# Designing a minibinder against RuvC

How can a small helical protein grip a surface where nonpolar side chains, charges and exposed backbone lie side by side? It must cover the greasy parts without stranding polar groups that would otherwise bond to water. The target here is the crossover junction endodeoxyribonuclease RuvC from Chloroflexota, and the binder has 73 residues. Every structure and every effect on binding below comes from computation, not experiment.

Target sequence: MRILGVDPGTVNLGYGIVNGEEEMHMVDCGAISVSSRVPMEERLRSLYDGLSQIIANHRPSEVAIEDPFIGHNVRSAFAIGRAQAIAILAAANKGLPVHYYSPTRIKQQITGYGQSDKQQVQEMVRIQLGLTELPQPSDAADALAVAICHIQQSRLNRWLTEHGSK

Starting binder: MIEIITEEKKEYYKRIAKEYKDAAKRKGHKPLVEYLERFLERLDDDDNSEEDIIFIFVRLEFVIDRLKKFLSQ

In silico complex, binder last:
């Protein structure tokens, strides 16, 4: 499987692409950056076009998106919600399944602790992907963490199906 | 292939986690030391369900070769 992980934002949207076959391998990572001075409709168009191109170039099989709204009444995350909706739309236009993960769940899967700091997350992403350098920018590292989280969840789900819950 | 998590398999992963934690300490790599400490601490939590324990071990199993490669450098 090849997973596109997304860290949504309208100024910086992080993306990371991971092959989750026998061993996890990073295919690419980065961020789509749009100036906060640009009108929102143009920022959303740039995010959509950029994500659509990334999907076309790398042809992921699934998309995993960070969802900070899971389990919360969110009051101030309007820009994040807009970026998330654009990522969902880009995936839907390519017929890709979408999966959602909370920030706490991602951190717990990557580092074993749901309140880990950013440096711990980034270093464990680096080790788990066999990288020689920390992923840059930090939004790209966060997006890779989302992709890894989904790969690990998919492997656990397969294990539980094969061994059955009693 | 995912294997059934037996008591023998659990003890094997505990030994490997302790070995790799010691290697990470010698390397001075605090994030990996903390990762392996959390793995070992989670296993001793009396509130774990069987599914919690399975998840803890499956997570380690999926990355163990990458940890070994990192520590051997």
């Amino acid at each position: 499987m090849r997973i596109l992980g997304v860290d949504p934002g309208t100024v910086n949207l992080g993306y990371g692409i991971v092959n989750g076959e026998e061993e996890m391998h990073m295919v690419d990572c980065g961020a789509i950056s749009v100036s906060s001075r640009v009108p929102m409709e143009e920022r959303l168009r740039s995010l959509y076009d950029g994500l659509s191109q990334i999907i076309a170039n790398h042809r992921p099989s699934e998309v995993a998106i960070e969802d900070p709204f899971i389990g919360h009444n969110v009051r101030s995350a309007f820009a994040i919600g807009r970026a998330q909706a654009i990522a969902i739309l880009a995936a839907a236009n390519k017929g890709l399944p979408v999966h959602y993960y909370s920030p706490t769940r991602i951190k717990q899967q990557i580092t074993g602790y749901g309140q880990s700091d950013k440096q711990q997350v980034q270093e464990m992403v680096r080790i788990q992907l066999g990288l020689t350098e920390l992923p840059q920018p930090s939004d790209a590292a966060d997006a890779l963490a989302v992709a890894i989280c989904h790969i690990q969840q998919s492997r656990l789900n397969r294990w539980l199906t094969e061994h059955g819950s009693k | 292939m995912i294997e059934i998590i037996t008591e023998e398999k659990k003890e094997y992963y505990k030994r490997i986690a302790k070995e790799y934690k010691d290697a990470a300490k010698r390397k001075g790599h605090k994030p990996l030391v903390e990762y392996l400490e959390r793995f070992l601490e989670r296993l001793d939590d009396d509130d774990n369900s069987e599914e919690d324990i399975i998840f803890i071990f499956v997570r380690l199993e999926f990355v163990i070769d990458r940890l070994k490669k990192f520590l051997s450098q």

Each variant is built on the incumbent, the best design so far, and compared with it. Mutations always refer to the binder.

## The target surface around Q108 to Y113

Problem: Is predicted binding preserved, improved or reduced following R59M?

Solution: Reduced, so the starting design remains the incumbent. In binder helix 3, R59 rests against target Q109 and hydrogen-bonds to the backbone of target Q108. Methionine keeps the first contact but has no side-chain donor for the second, which may account for the loss.

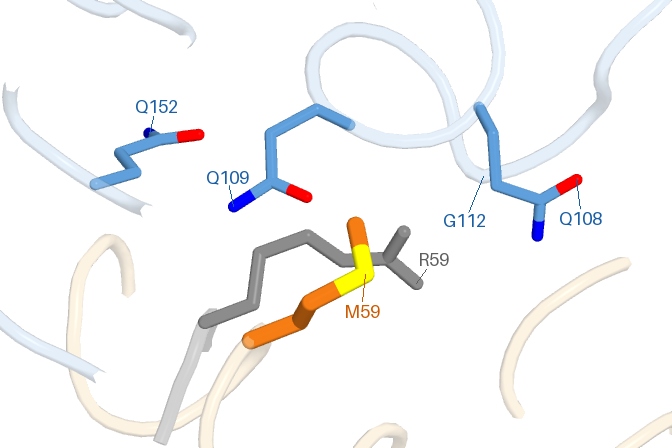
R59M is shown near target Q108, Q109, G112 and Q152, with the old side chain gray, the new one orange and target residues blue. In every panel, a dashed line is a polar contact in that particular model; the text counts only contacts that most of the models share.

Problem: Determine whether the R38N variant retains, exceeds or falls short of the incumbent's predicted binding.

Solution: It exceeds it and becomes the incumbent. In binder helix 2, R38 lies against target G112 and Y113. Asparagine keeps both contacts and adds a hydrogen bond to the G112 backbone, although binder R59 loses touch with target Q109. A short amide probably suits this exposed backbone better than a long, flexible arginine.

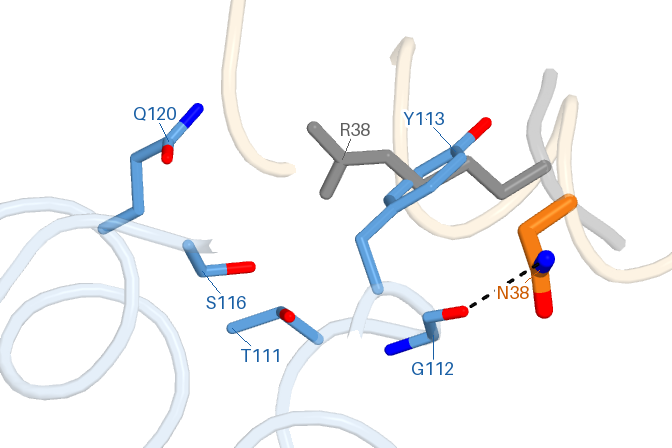
R38N is shown with target T111, G112, Y113, S116 and Q120.

Problem: If N38Y and F62E are made together, would you expect a stronger or weaker binder?

Solution: Much weaker, by prediction, and both are dropped. Beforehand, N38 bonds to the target G112 backbone, and F62 in helix 3 leans on target R155. The variant yields no reliable bound arrangement, so its contacts cannot be read. Replacing a small amide with a bulky ring could hurt, as could replacing a nonpolar ring with a charge, but the pair does not separate these causes.

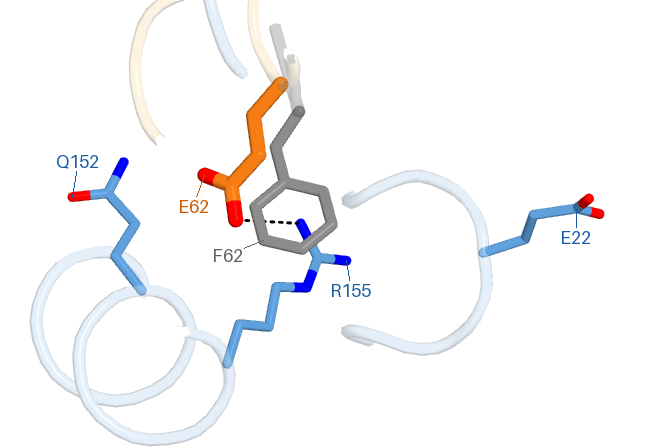
F62E is shown with target E22, Q152 and R155.

## Along the target helices

Problem: P31Y: keep or toss, in terms of predicted binding?

Solution: Either, since the prediction is about the same, and the incumbent keeps proline. P31 in helix 2 touches target E123 and M124. Tyrosine reaches target Q119, Q120 and E123 but leaves M124. Binder H29 also loses its hold on target E123, and binder R66 its bond to target H25, so gains and losses may cancel.

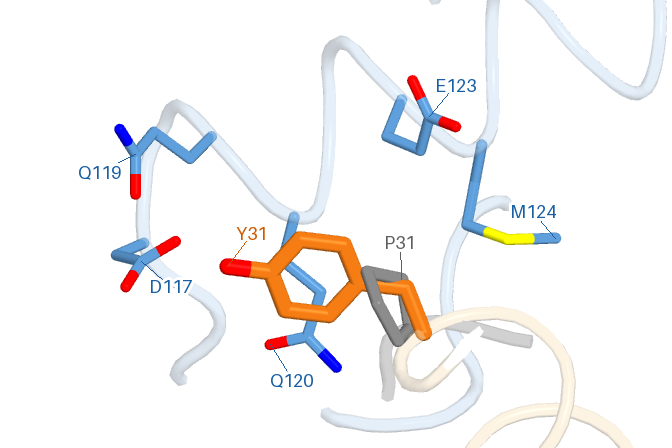
P31Y is shown with target D117, Q119, Q120, E123 and M124.

Problem: Does I54V give better predicted affinity than the incumbent has?

Solution: No, about equal affinity, and I54 stays. This helix 3 isoleucine sits against target W159, while valine touches both W159 and L156. Either branched, nonpolar side chain seems adequate for this greasy patch.

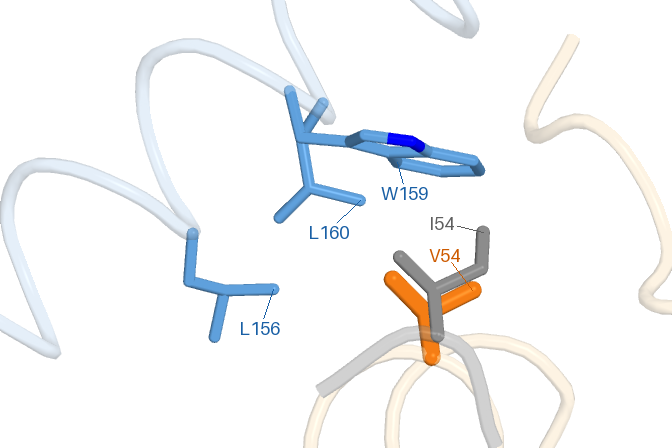
I54V is shown with target L156, W159 and L160.

Problem: Does L32F preserve, improve or reduce modelled binding?

Solution: It reduces it sharply and is discarded. Leucine and phenylalanine at this helix 2 position both merely graze target M124, so direct contacts do not explain the drop. Elsewhere, binder N38 switches its backbone partner from target G112 to T111, binder R66 loses its bond to target H25, and binder R59 regains target Q109. The larger ring may disturb how the binder's helices sit.

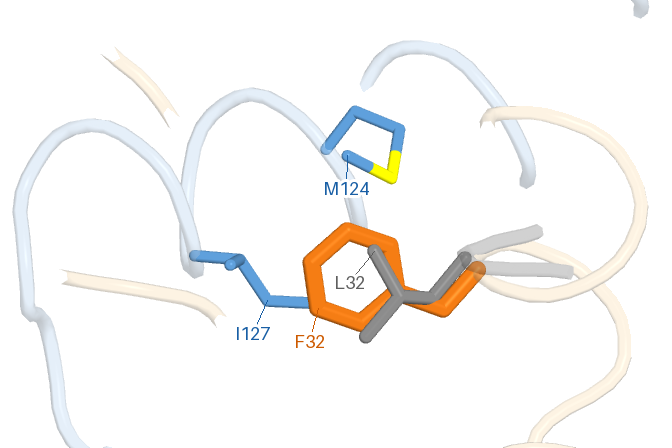
L32F is shown with target M124 and I127.

## Target loops and exposed backbone

Problem: Determine whether a variant with D44E and R66A retains, exceeds or falls short of the incumbent's computed binding.

Solution: It falls far short, and neither mutation is kept. Position 44 in helix 2 has no lasting target contact with either acid. R66 in helix 3 forms a salt bridge with target E23 and hydrogen-bonds to target H25 and the backbones of M24, Q128 and L129. Alanine only touches Q128. Binder Y35 also loses target I110, and binder R59 its bond to target Q108. The vanished arginine network is a tempting explanation, but two mutations made together cannot establish it.

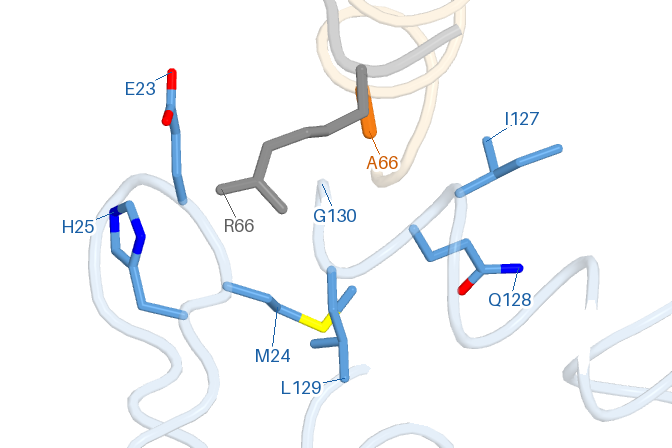
R66A is shown with target E23, M24, H25, I127, Q128, L129 and G130.

Problem: With Y35W and R59Y together, would you call the modelled binder stronger or weaker?

Solution: Far weaker, so the incumbent stands. Y35 in helix 2 covers target I110, T111 and M124. Tryptophan trades I110 for Y113 and bonds to the T111 backbone. Y59 spreads across target Q109 to G112, bonding to the backbone of I110 instead of Q108. The binder shifts as a whole, and despite further new contacts, its N38 leaves target G112 and its E34 loses a bond to target Q120. The two larger rings may not fit the original arrangement, though neither can be blamed alone.

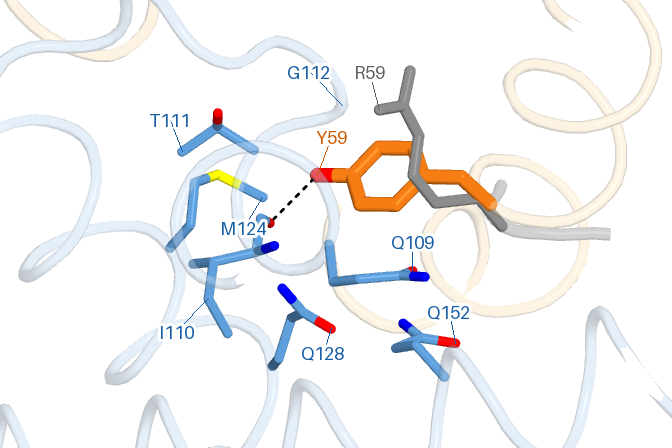
R59Y is shown with target Q109, I110, T111, G112, M124, Q128 and Q152.

## Binder helices 2 and 3

Problem: V58I: keep or toss, judging by predicted binding?

Solution: Keep, because predicted binding improves, and this variant becomes the incumbent. V58 in helix 3 makes no consistent target contact. Isoleucine, one carbon larger, reaches target R155 and L156, and binder E51 and I54 also settle against L156. Binder R59 gains contact with target Q152 but gives up its bond to the Q108 backbone, so that bond is evidently dispensable here. Filling a small gap with nonpolar surface is the likely benefit.

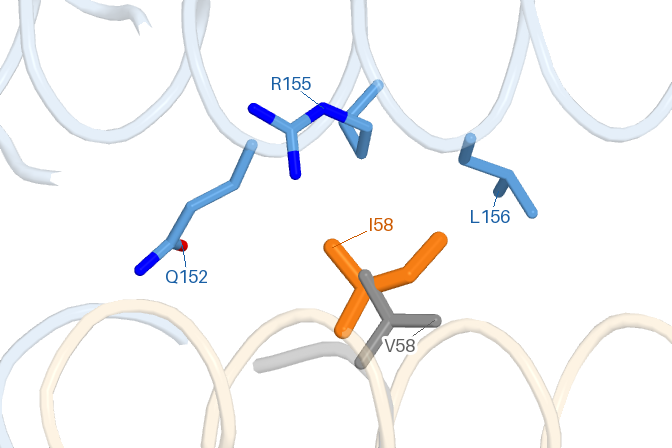
V58I is shown with target Q152, R155 and L156.

Problem: Is E34G expected to give better affinity than the incumbent has?

Solution: No, predicted affinity is about equal, and E34 stays. This helix 2 glutamate touches target Y113 and hydrogen-bonds to target Q120. Glycine loses those side-chain contacts, but its backbone bonds to Y113, which may compensate.

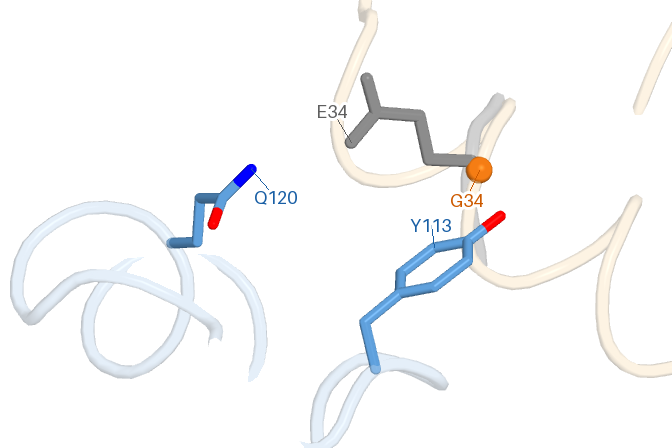
E34G is shown with target Y113 and Q120.

Problem: Following F70A, is computed binding preserved, improved or reduced?

Solution: Reduced, so F70 stays. Near the end of helix 3, both residues touch target I127, but a methyl group probably shields it less well than a ring. Other contacts rearrange too. Binder I2 and I58 gain target W159, binder P31 and E34 lose target M124 and Y113 respectively, and binder N38 moves its bond from target G112 to T111.

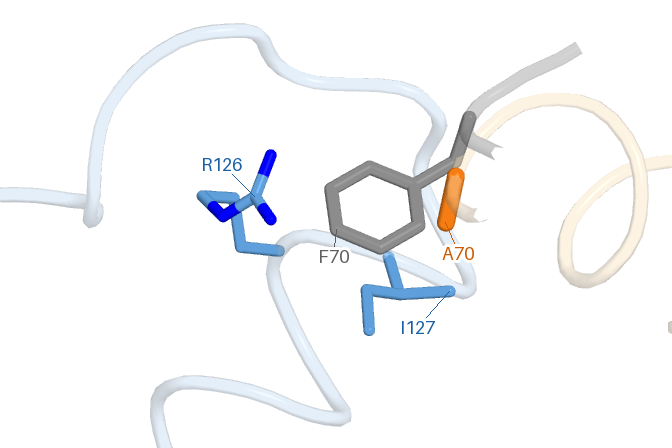
F70A is shown with target R126 and I127.

Problem: Determine whether F62L with K69R retains, exceeds or falls short of the incumbent's predicted binding.

Solution: It exceeds it, and both helix 3 mutations enter the incumbent. F62 by now contacts target E22, M24, I151, Q152 and R155, and leucine keeps all but the acidic E22. K69 has no stable partner in the preceding design, whereas arginine forms a salt bridge with target E23. A neater nonpolar fit and the charge pairing are both plausible contributors, and neither is tested alone.

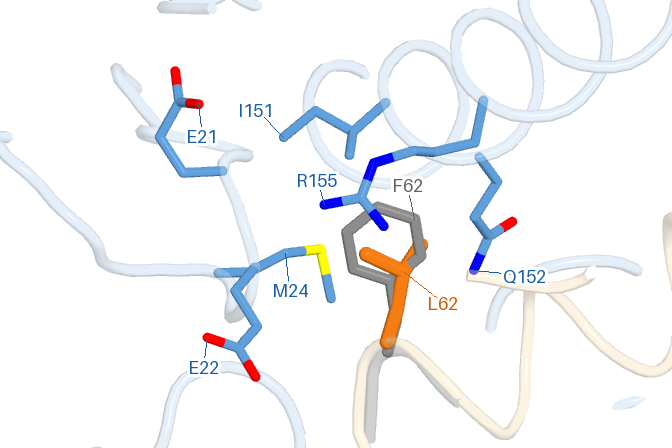
F62L is shown with target E21, E22, M24, I151, Q152 and R155.

## The rim and beyond

Problem: If P31Y is made on this new incumbent, would you expect a stronger or weaker binder?

Solution: Neither, as predicted binding is comparable, and P31 stays. Tyrosine now keeps proline's contacts with target E123 and M124 and adds Q119 and Q120, while binder R66 loses its bond to the target L129 backbone. Extra contact with this polar rim appears to be worth little.

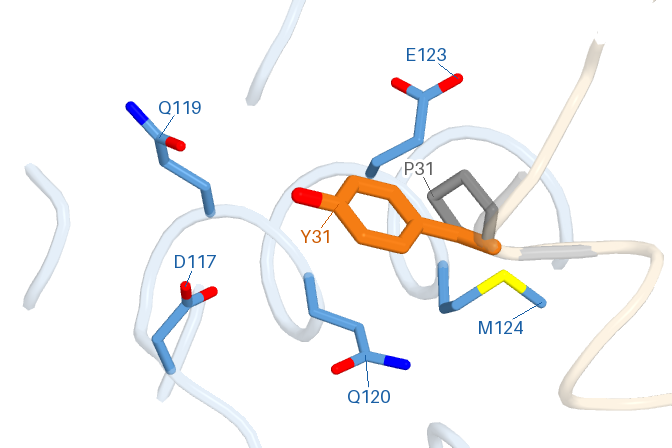
P31Y is shown with target D117, Q119, Q120, E123 and M124.

Problem: S72N: keep or toss, as far as modelled binding goes?

Solution: Either, because the prediction hardly moves, and serine is retained. At the tail of helix 3, neither small polar residue engages the target consistently.

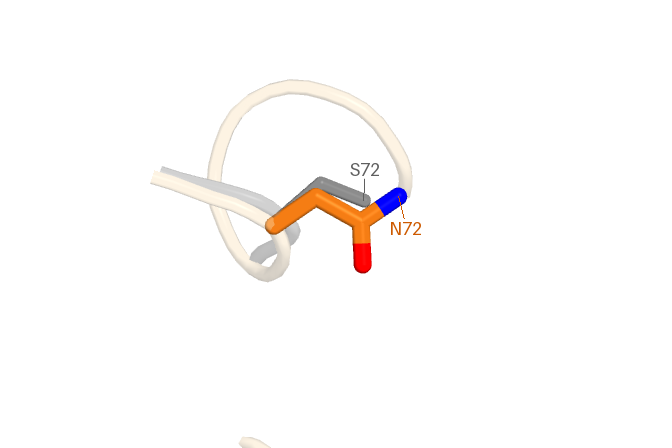
S72N is shown with no target residue near enough to draw.

Problem: Does D47E offer better computed affinity than the incumbent?

Solution: No, about equal, so D47 remains. The mutation preserves the charge in a binder loop that has no regular contact with the target at this position. Binder L62 loses touch with target R155, at no apparent cost.

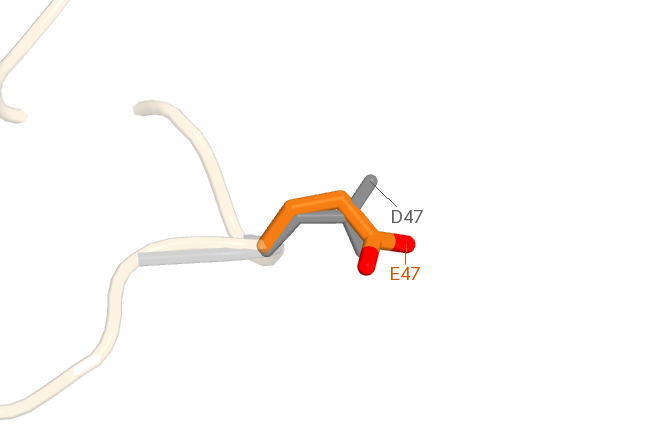
D47E is shown with no target residue close enough to appear.

## Around target E22 to H25

Problem: Is predicted binding preserved, improved or reduced by L62K?

Solution: Greatly reduced, and L62 stays. Leucine nestles among target M24, I151, Q152 and R155. Lysine keeps only R155 of these, placing like charges close together, and bonds to the backbones of target G20 and E22. Binder E50 also loses target W159. The new hydrogen bonds apparently cannot repay the repulsion and lost nonpolar contact. A preference for an uncharged, greasy residue here also fits the earlier variant containing F62E.

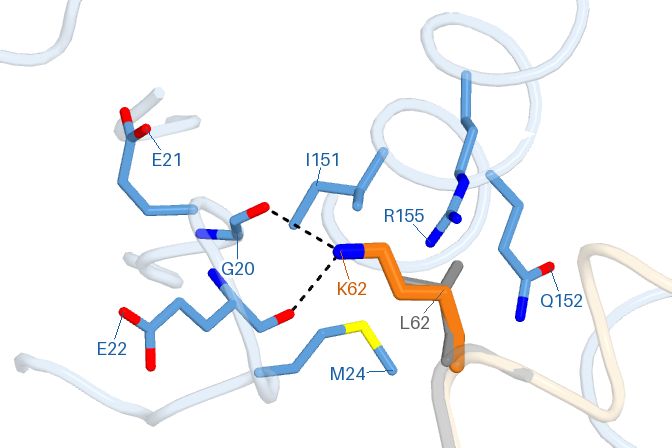
L62K is shown with target G20, E21, E22, M24, I151, Q152 and R155.

Problem: Determine whether R66A alone retains, exceeds or falls short of the incumbent's modelled binding.

Solution: It retains it, and the incumbent keeps R66. Alanine gives up the salt bridge to target E23 and the whole hydrogen-bond network, only brushing target I127, Q128 and G130. Binder H29 also loses I127. The contacts do not explain this tolerance. Binder R69, absent from the earlier variant with D44E and R66A, might compensate at target E23, but that is untested.

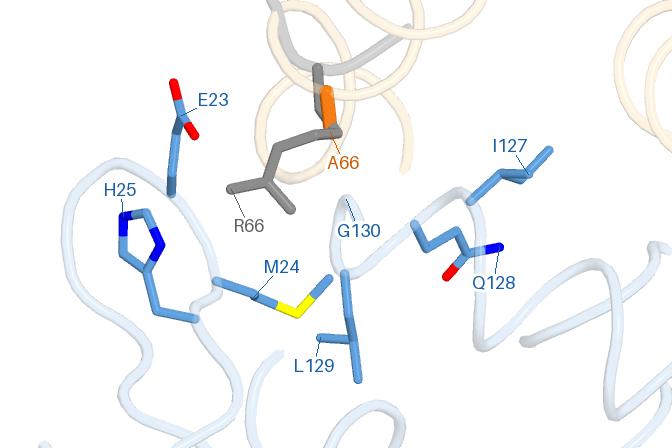
R66A is shown with target E23, M24, H25, I127, Q128, L129 and G130.

## What this target wants

The best design carries R38N, V58I, F62L and K69R. It is predicted to bind far better than the start, and its interface is modelled with confidence.

Final binder: MIEIITEEKKEYYKRIAKEYKDAAKRKGHKPLVEYLENFLERLDDDDNSEEDIIFIFIRLELVIDRLKRFLSQ

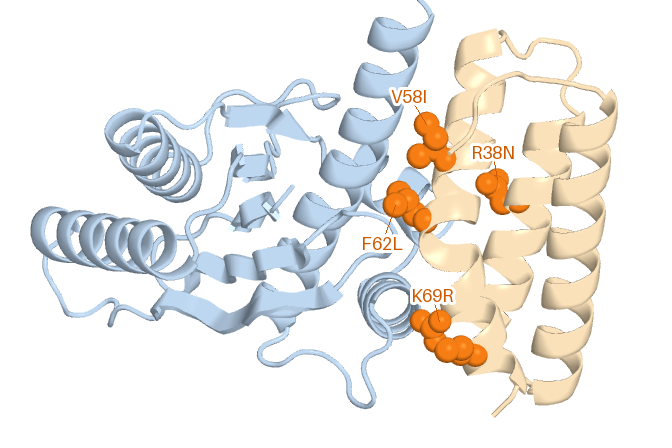
The final complex has the target in pale blue and the binder in pale orange, with side chains that differ from the start as orange spheres.

The predictions favor a nonpolar stripe along binder helix 3: isoleucine or valine at 54 against target L156 and W159, isoleucine at 58 against target R155 and L156, leucine at 62 beside target M24 and I151, and phenylalanine at 70 over target I127. Around it they favor asparagine at binder 38 for the target G112 backbone, arginine at 59 near target Q109 and, on evidence shared with F62L, arginine at 69 for target E23. Binder Y35 covers target I110, T111 and M124, though it is never varied alone.

Binder positions 31, 34, 47 and 72 tolerate the mutations tried, and R66 is replaceable in the final design despite its many bonds. The predictions argue against charge at 62, especially positive charge beside target R155, and against phenylalanine at 32, alanine at 70, methionine at 59 and the pairing of W35 with Y59.